# Reading side-chain substitutions in a minibinder against a tetratricopeptide repeat protein

The target was a tetratricopeptide repeat protein from Acetobacteraceae.

Target sequence: PPVPVASPAHGASSPAPAGKGGVTKEPGIPELQDELLHAKSKQAASDLLARIETLRQKDITPTTHLLVRRAQSDLAQQKVGDAQEDLNDALVLQPDVEILWRLRAQARLAGADADGAVADLGIALHHDGRDVLAWQILSEAEGVRGDWGAAWKAWQHVVTLYPLFPGAAHQTEDLRLKAFGRPT

Starting minibinder, 90 residues: MTLDELFEKLVKKLRENPDNEELVAAFIQLLQRLKKFKSSKDPSKGPPRNPEVILKIIKLLFKLLDELFDEPDDEDVEAIYLEIIKDFER

Predicted complex (target, then binder):
Amino acid sequence: PPVPVASPAHGASSPAPAGKGGVTKEPGIPELQDELLHAKSKQAASDLLARIETLRQKDITPTTHLLVRRAQSDLAQQKVGDAQEDLNDALVLQPDVEILWRLRAQARLAGADADGAVADLGIALHHDGRDVLAWQILSEAEGVRGDWGAAWKAWQHVVTLYPLFPGAAHQTEDLRLKAFGRPT
Amino acid sequence: MTLDELFEKLVKKLRENPDNEELVAAFIQLLQRLKKFKSSKDPSKGPPRNPEVILKIIKLLFKLLDELFDEPDDEDVEAIYLEIIKDFER
Repeated sequence: PPVPVASPAHGASSPAPAGKGGVTKEPGIPELQDELLHAKSKQAASDLLARIETLRQKDITPTTHLLVRRAQSDLAQQKVGDAQEDLNDALVLQPDVEILWRLRAQARLAGADADGAVADLGIALHHDGRDVLAWQILSEAEGVRGDWGAAWKAWQHVVTLYPLFPGAAHQTEDLRLKAFGRPT
Repeated sequence: MTLDELFEKLVKKLRENPDNEELVAAFIQLLQRLKKFKSSKDPSKGPPRNPEVILKIIKLLFKLLDELFDEPDDEDVEAIYLEIIKDFER
């Protein structure tokens, strides 16, 4: 039987007072993005990015979640057209959800539609210009288009927003050479 | 039987089959969203009637019904089809 004296019996003391930060006690995406700029370890930065990405999904409905899951499964199976169709449907249903534009850009890039991917990333970045993953995919898409100057510029946003990005020094040097190095 | 009663009956029936919980959740969400367009007797009170969105919802509902029910011509499924068509012909 659950006895009210379980812990140090007189520890059934007064209830904790209500906190003062109930309205704003959870950081939003901009606050987490500020923390990502100043993260002190790669693990802390990785955890912050994961928290940001979870918050981006907050307004996704069950239908949109299903469509996204199917699109990701289709991409893993190289069914790029099916993935794009599901993401087109998701965007008709929820055009205001930023990550859907980024996800369709990934699918379009997988289907060799780098121009369409760049267009979708412009929309994603209009919703959140500090979406580091959108800048990363834009850098890749511009490289596919052969515009290494644009790929370099997009990559600079990644490094600025996420200084501890894994492998950033190597990727930065690779893109610098492609954009500004000798053509030999 | 009213559209509301048909929805409640179909949702109850779908929840008895938990094997496709994700599909069921999507179906329920689409039905609820479509119901919001119907529940406003004054078009200005509900969400805007964007034909592209409404048609997409209906297309996806029918696709999900096909995936959730292996048997063609389920009476409850057909009743929902007919009520949806009837309500959006007005």

Every structure and outcome here reflects a computed view of the interface, not a laboratory measurement.

## 1. F37L+K63R

Binder F37, on helix 2, had no lasting contact with the target, while K63, on helix 3, sat near the like charge of target R70. The variant was predicted to bind about as well as the parent, meaning the best design so far, so the starting sequence was kept.

L37 also stayed clear of the target. R63 gained a salt bridge to target D86 but remained a positive charge beside R70, which may have limited any benefit.

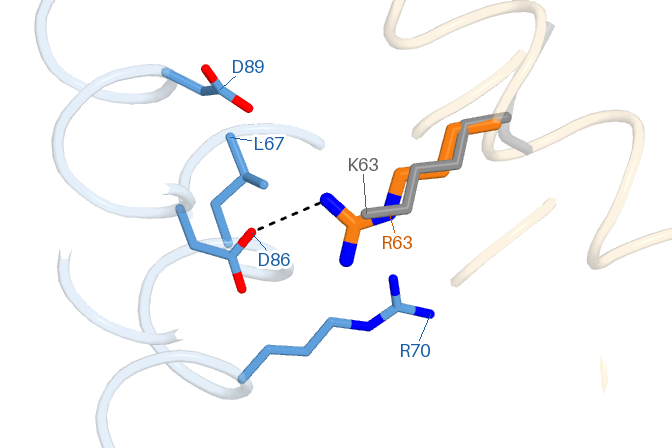
K63R is shown with the old side chain in gray, the new one in orange, and target L67, R70, D86 and D89 in blue. The close-ups each come from a single predicted structure, whose polar contacts are dashed; the text goes by what most predictions agree on, which may be fewer bonds.

## 2. L23F+V53A

Binder L23, on helix 2, rested against target L66, and V53, on helix 3, grazed target V92. Swapped into the parent, the pair severely impaired predicted binding and was dropped.

The variant had no reliable placement on the target. Phenylalanine may have been too bulky near L66, or alanine may have left a gap near V92. Hydrophobic residues differ in shape and are not freely interchangeable.

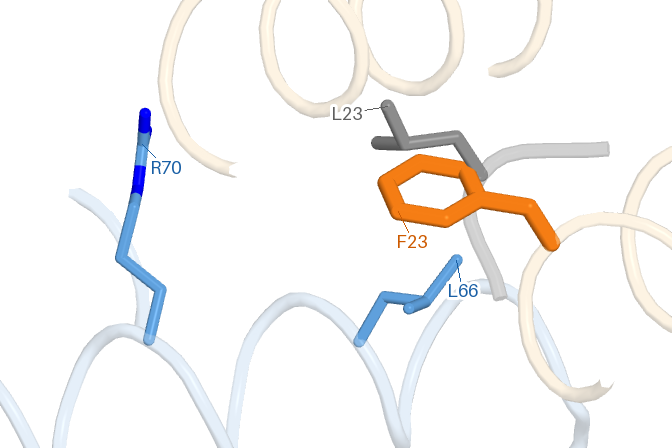
L23F is shown beside target L66 and R70.

## 3. K56Y+K59H

On binder helix 3, K56 lay against target D89, V92 and L93 and formed a salt bridge with D89, while K59 only brushed target E85 and D89. Compared with the parent, the variant was predicted to reduce affinity sharply, and it was not kept.

No dependable binding arrangement emerged. Removing both lysines reduced the positive charge facing an acidic patch, and the rings that replaced them may have fitted poorly, but these effects could not be separated.

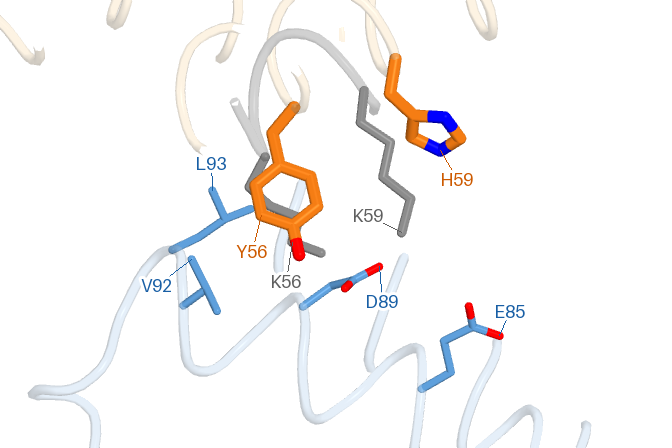
K56Y+K59H is laid onto the parent's pose near target E85, D89, V92 and L93.

## 4. R33H+K56T

Binder R33, on helix 2, touched target L93 and hydrogen-bonded to its backbone. K56 paired with target D89 and reached across V92 and L93. The prediction placed this variant far below the parent, which stayed.

The modelled complex was too uncertain to reveal new contacts. Both replacements were shorter, so the binder may have lost its hold around L93 from both helices at once. That did not establish how either substitution would behave alone.

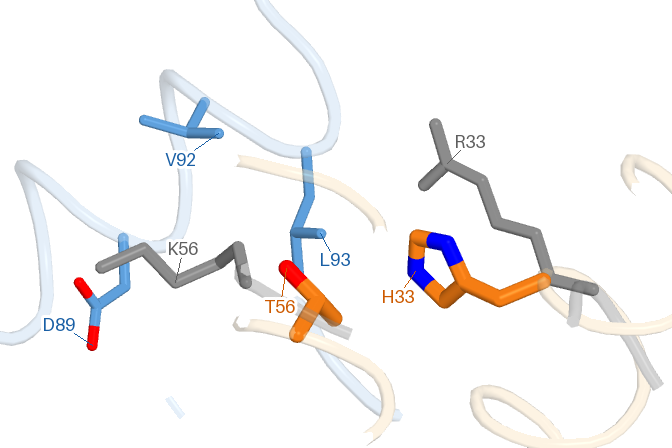
R33H+K56T is overlaid on the parent's pose beside target D89, V92 and L93.

## 5. K56L+I57L

Binder K56 spanned target D89, V92 and L93, and its helix 3 neighbor I57 made glancing contact with L93. On this prediction, the two leucines would make binding much weaker, and neither was retained.

The binder's position could not be assigned with confidence. Leucine at 56 may have pressed a sizable nonpolar group against the charged D89, while the altered branching at 57 could have disturbed the binder's own packing.

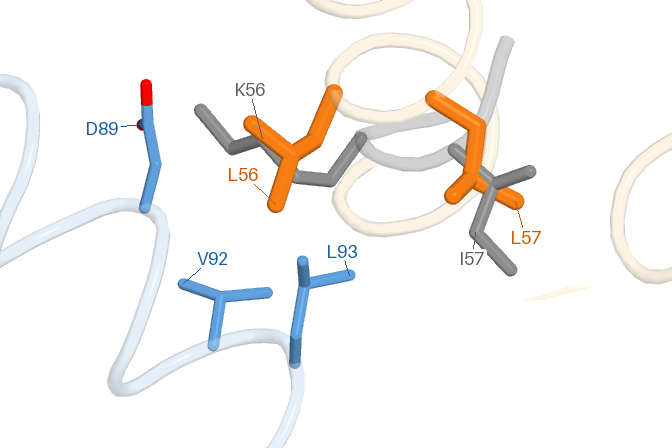
K56L+I57L appears opposite target D89, V92 and L93.

## 6. Q29N+D73P

Binder Q29, on helix 2, hydrogen-bonded to target T61 and T63 and leaned on T61 and P62. D73 lay in a binder loop without a persistent target contact. The variant was modelled as a far weaker binder than the parent and was discarded.

There were no trustworthy contacts to explain the loss. Asparagine keeps the amide on a shorter arm, whereas proline restricts the backbone and might have reshaped the loop. A residue away from the interface cannot be assumed harmless.

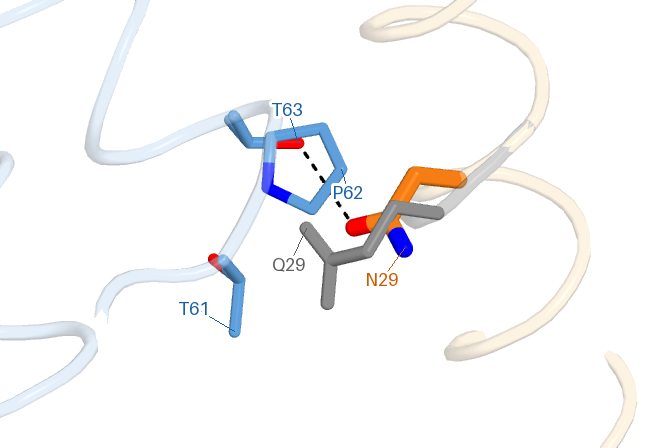
Q29N is drawn with target T61, P62 and T63.

## 7. V53M+K63R

Both substitutions fell on binder helix 3, where V53 skimmed target V92 and K63 lay near target R70. Introduced into the parent, they greatly weakened computed binding and were left behind.

No convincing complex was obtained. Because K63R had been tolerated in variant 1, suspicion fell on the longer methionine, which may have crowded V92 or nearby binder residues. V53M was not tested alone, however.

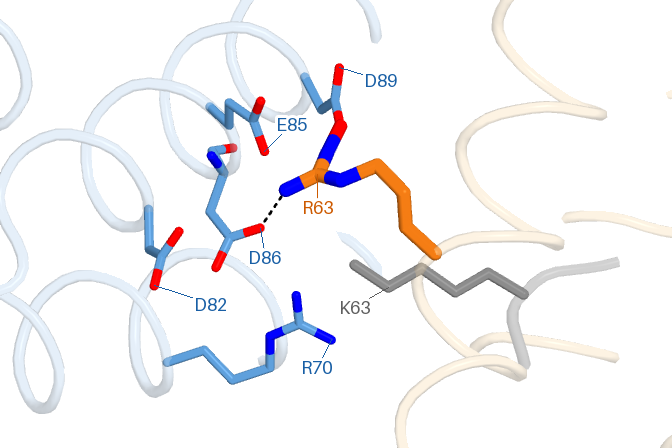
K63R is shown among target R70, D82, E85, D86 and D89.

## 8. L23D+A25M

On binder helix 2, L23 contacted target L66, and A25 lightly touched target P62. Relative to the parent, the pair was expected to cause a large loss of affinity, and it was not adopted.

The binding geometry was unresolved. Aspartate beside the nonpolar L66 was a plausible cause, since shielding a charge from water is costly, though the extra bulk of M25 could also have contributed.

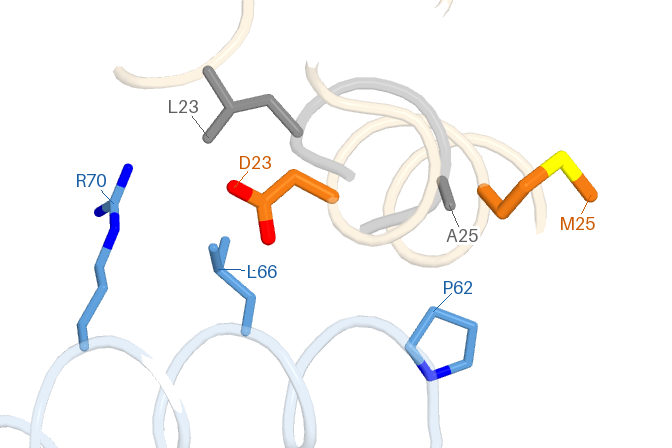
L23D+A25M is superimposed on the parent's pose with target P62, L66 and R70.

## 9. L30P+E52Q

Binder L30, on helix 2, sat against target T63, and E52, on helix 3, against target V92. The calculation ranked the variant far beneath the parent, which was retained.

No credible bound arrangement remained. Proline was the likelier culprit: it lacks the backbone amide hydrogen that a helix relies on, and here it interrupted a helix facing the target. The milder E52Q could not be cleared, though.

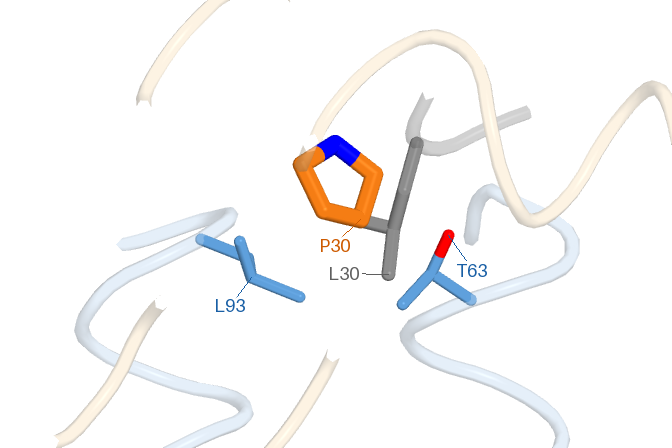
L30P is shown near target T63 and L93.

## 10. A26K+Q29R

Binder A26 nestled against target T63 and L66, its backbone hydrogen-bonded to T63. One turn along helix 2, Q29 bonded to target T61 and T63. As modelled, these substitutions would make binding far weaker, so the parent stood.

The prediction did not settle on a reliable complex. Long, charged side chains probably could not fit where the helix approached the target so closely, and they may have disrupted the hydrogen bonds there.

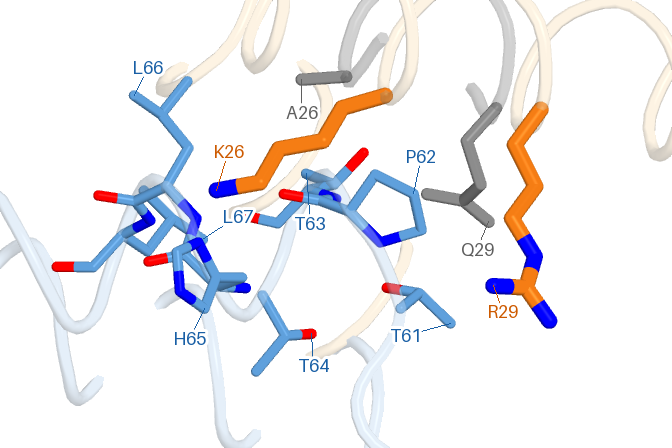
A26K+Q29R is laid onto the parent's pose along target residues T61 through L67.

## 11. E22D+L23I

Binder E22, on helix 2, hydrogen-bonded to target H65, formed a salt bridge with R69 and lay against L66 and R69. Binder L23 also met target L66. This variant was predicted to be a much poorer binder than the parent and was set aside.

Its contacts could not be read reliably. Aspartate may have fallen short of H65 and R69, or the beta-branched isoleucine may have suited the helix less well. Even conservative substitutions change reach and shape.

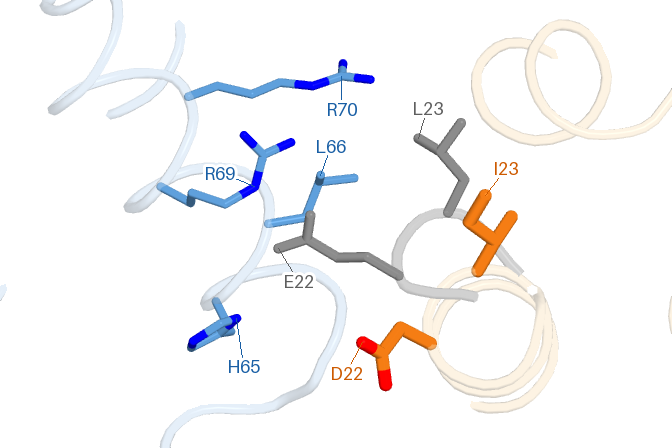
E22D+L23I is placed on the parent's pose beside target H65, L66, R69 and R70.

## 12. A26K+E67N

Binder A26 fitted closely against target T63 and L66, and E67, on helix 3, formed a salt bridge with target R70. Placed in the parent, the pair badly impaired modelled binding and was not carried forward.

Again the bound position was uncertain. A second loss involving A26K supported the idea that this site had little room, although removing the negative charge facing R70 was another possible cause.

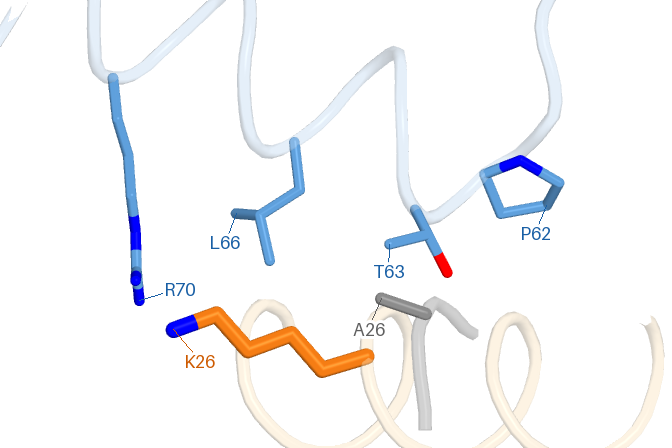
A26K is drawn with target P62, T63, L66 and R70.

## 13. L64F+D87I

Binder L64, on helix 3, only just reached target L66, and D87, on helix 4, had no stable target contact. Compared with the parent, L64F+D87I was predicted to enhance affinity, and it became the new parent.

F64 settled against target T63 and L66, while I87 remained off the interface. Binder L23 lost its packing with target L66, as did binder L60 with target L93. The larger aromatic ring plausibly filled space that leucine had left open, but an indirect contribution from D87I could not be excluded.

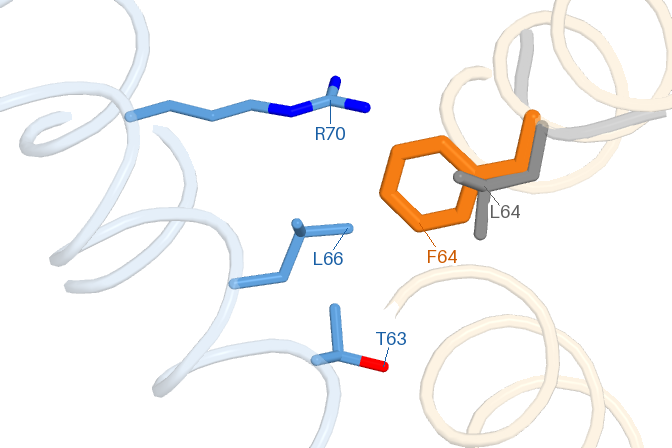
L64F is shown beside target T63, L66 and R70.

## 14. A25D+Q29N

On binder helix 2, A25 grazed target P62, while Q29 touched target T61 and P62 and hydrogen-bonded to T61 and T63. The prediction put the variant roughly level with the parent, which was kept.

D25 remained marginal to the interface. N29 preserved the hydrogen bonds and P62 contact, gave up packing with T61 and added a bond to the T63 backbone. Binder L60 gained contact with target L67 and D89. The shorter amide thus seemed adequate, suggesting that the loss in variant 6 arose from D73P or depended on the earlier parent.

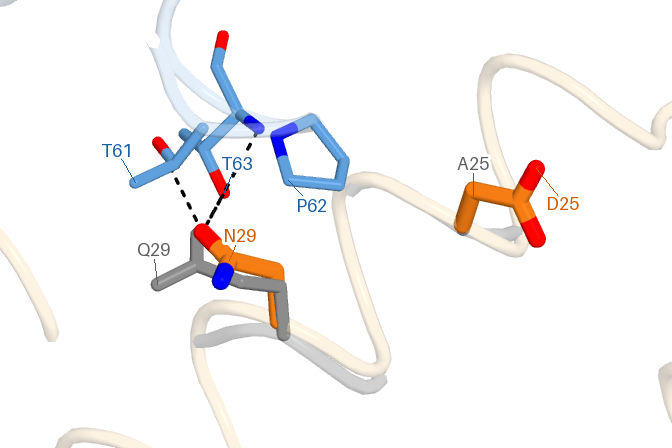
A25D+Q29N appears next to target T61, P62 and T63.

## 15. L30K+K56R

Binder L30 rested on target T63, and K56 lay across target D89, V92 and L93, forming its salt bridge with D89. By this prediction, the pair would make binding much weaker, and the parent was unchanged.

No well-defined complex resulted. Arginine preserved the charge at 56, so burying a lysine at 30 seemed the more likely problem, although arginine's broader tip might also have fitted badly.

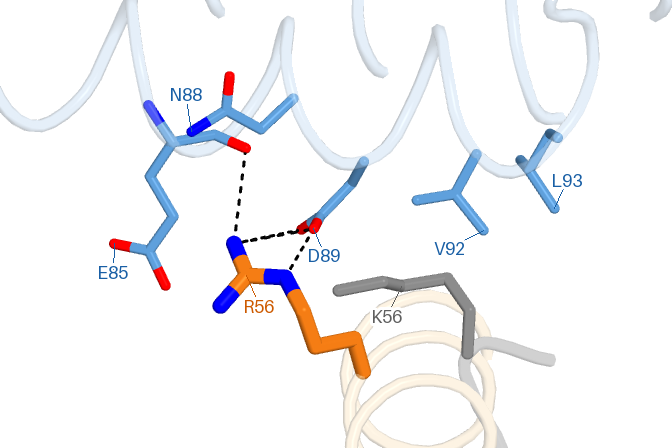
K56R is shown with target E85, N88, D89, V92 and L93.

## 16. K35R+I80L

Neither binder K35, on helix 2, nor I80, on helix 4, made sustained contact with the target. The variant was computed to be about as effective a binder as the parent and did not replace it.

Both new residues stayed off the interface, although binder L60 picked up contact with target L67. Similar side chains at these outlying sites probably left the binding surface largely intact.

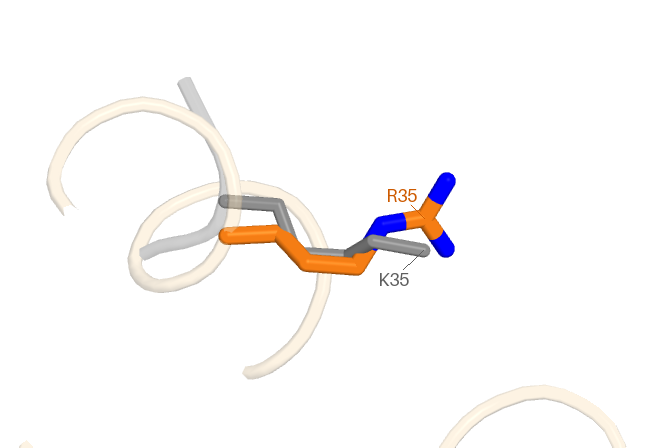
K35R is shown with no target residue close enough to draw.

## 17. L10G+K56T

Binder L10, on helix 1, had no regular target contact, whereas K56 packed against target D89, V92 and L93 and paired with the D89 charge. Swapped into the parent, L10G+K56T boosted predicted binding, and both substitutions were carried forward.

T56 kept the packing without the salt bridge, and G10 stayed away from the target. Binder L60 gained contact with target L67. The hydrogen bonds from binder Q29 to target T61 and from binder R33 to the target L93 backbone disappeared, as did packing between binder F64 and target T63.

These contacts did not readily explain the gain. Compact threonine may have let helix 3 settle differently, or G10 may have acted through the fold. Since K56T had also appeared in the much poorer variant 4, its effect probably depended on the surrounding sequence, or R33H had caused that loss.

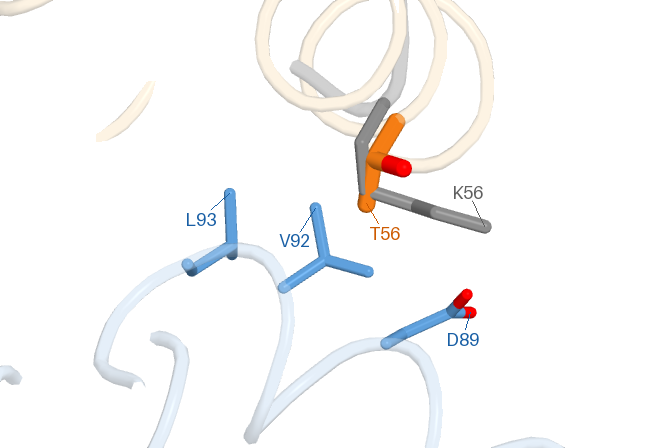
K56T is drawn opposite target D89, V92 and L93.

## The resulting design and what the predictions favor

The best design overall carried L10G+K56T+L64F+D87I. It was predicted to bind better than the starting design, and its interface was modelled with confidence.

Final sequence: MTLDELFEKGVKKLRENPDNEELVAAFIQLLQRLKKFKSSKDPSKGPPRNPEVILTIIKLLFKFLDELFDEPDDEDVEAIYLEIIKIFER

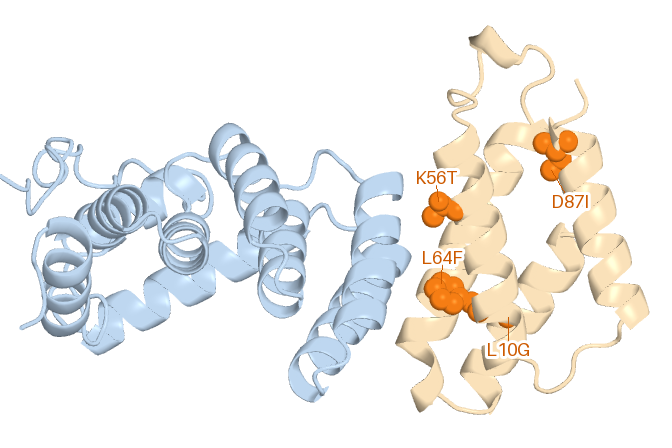
The whole final complex is shown with the target in pale blue, the binder in pale orange and the side chains that differ from the start as orange spheres.

Binder helices 2 and 3 carried the final interface. On helix 2, the predictions favored glutamate at 22 to reach target H65 and R69, a small alanine at 26 against target T63 and L66, and a nonpolar leucine at 30 against T63. Position 29 suited an amide able to hydrogen-bond to T63, and binder A25 rested on target P62.

On helix 3, the favored design set an aromatic residue at 64 against target L66 and leucine at 60 against target L67 and D89. Binder E52, V53 and T56 gathered around target V92, with T56 also meeting D89 and L93. Position 56 did not require a charge in this setting, where binder K59 paired with target D89. Binder K63 likewise paired with target D86, and binder E67 with target R70.

Because substitutions always came in pairs, advice on single positions remains an inference. The predictions argued against long charged residues at binder positions 26 and 30, proline within helix 2, and tyrosine, leucine or arginine at 56. They also suggested caution in shortening E22 or replacing L23 or V53. Overall, they favored intact helices, closely fitted side chains over target T63, L66 and V92, and complementary charges around that surface.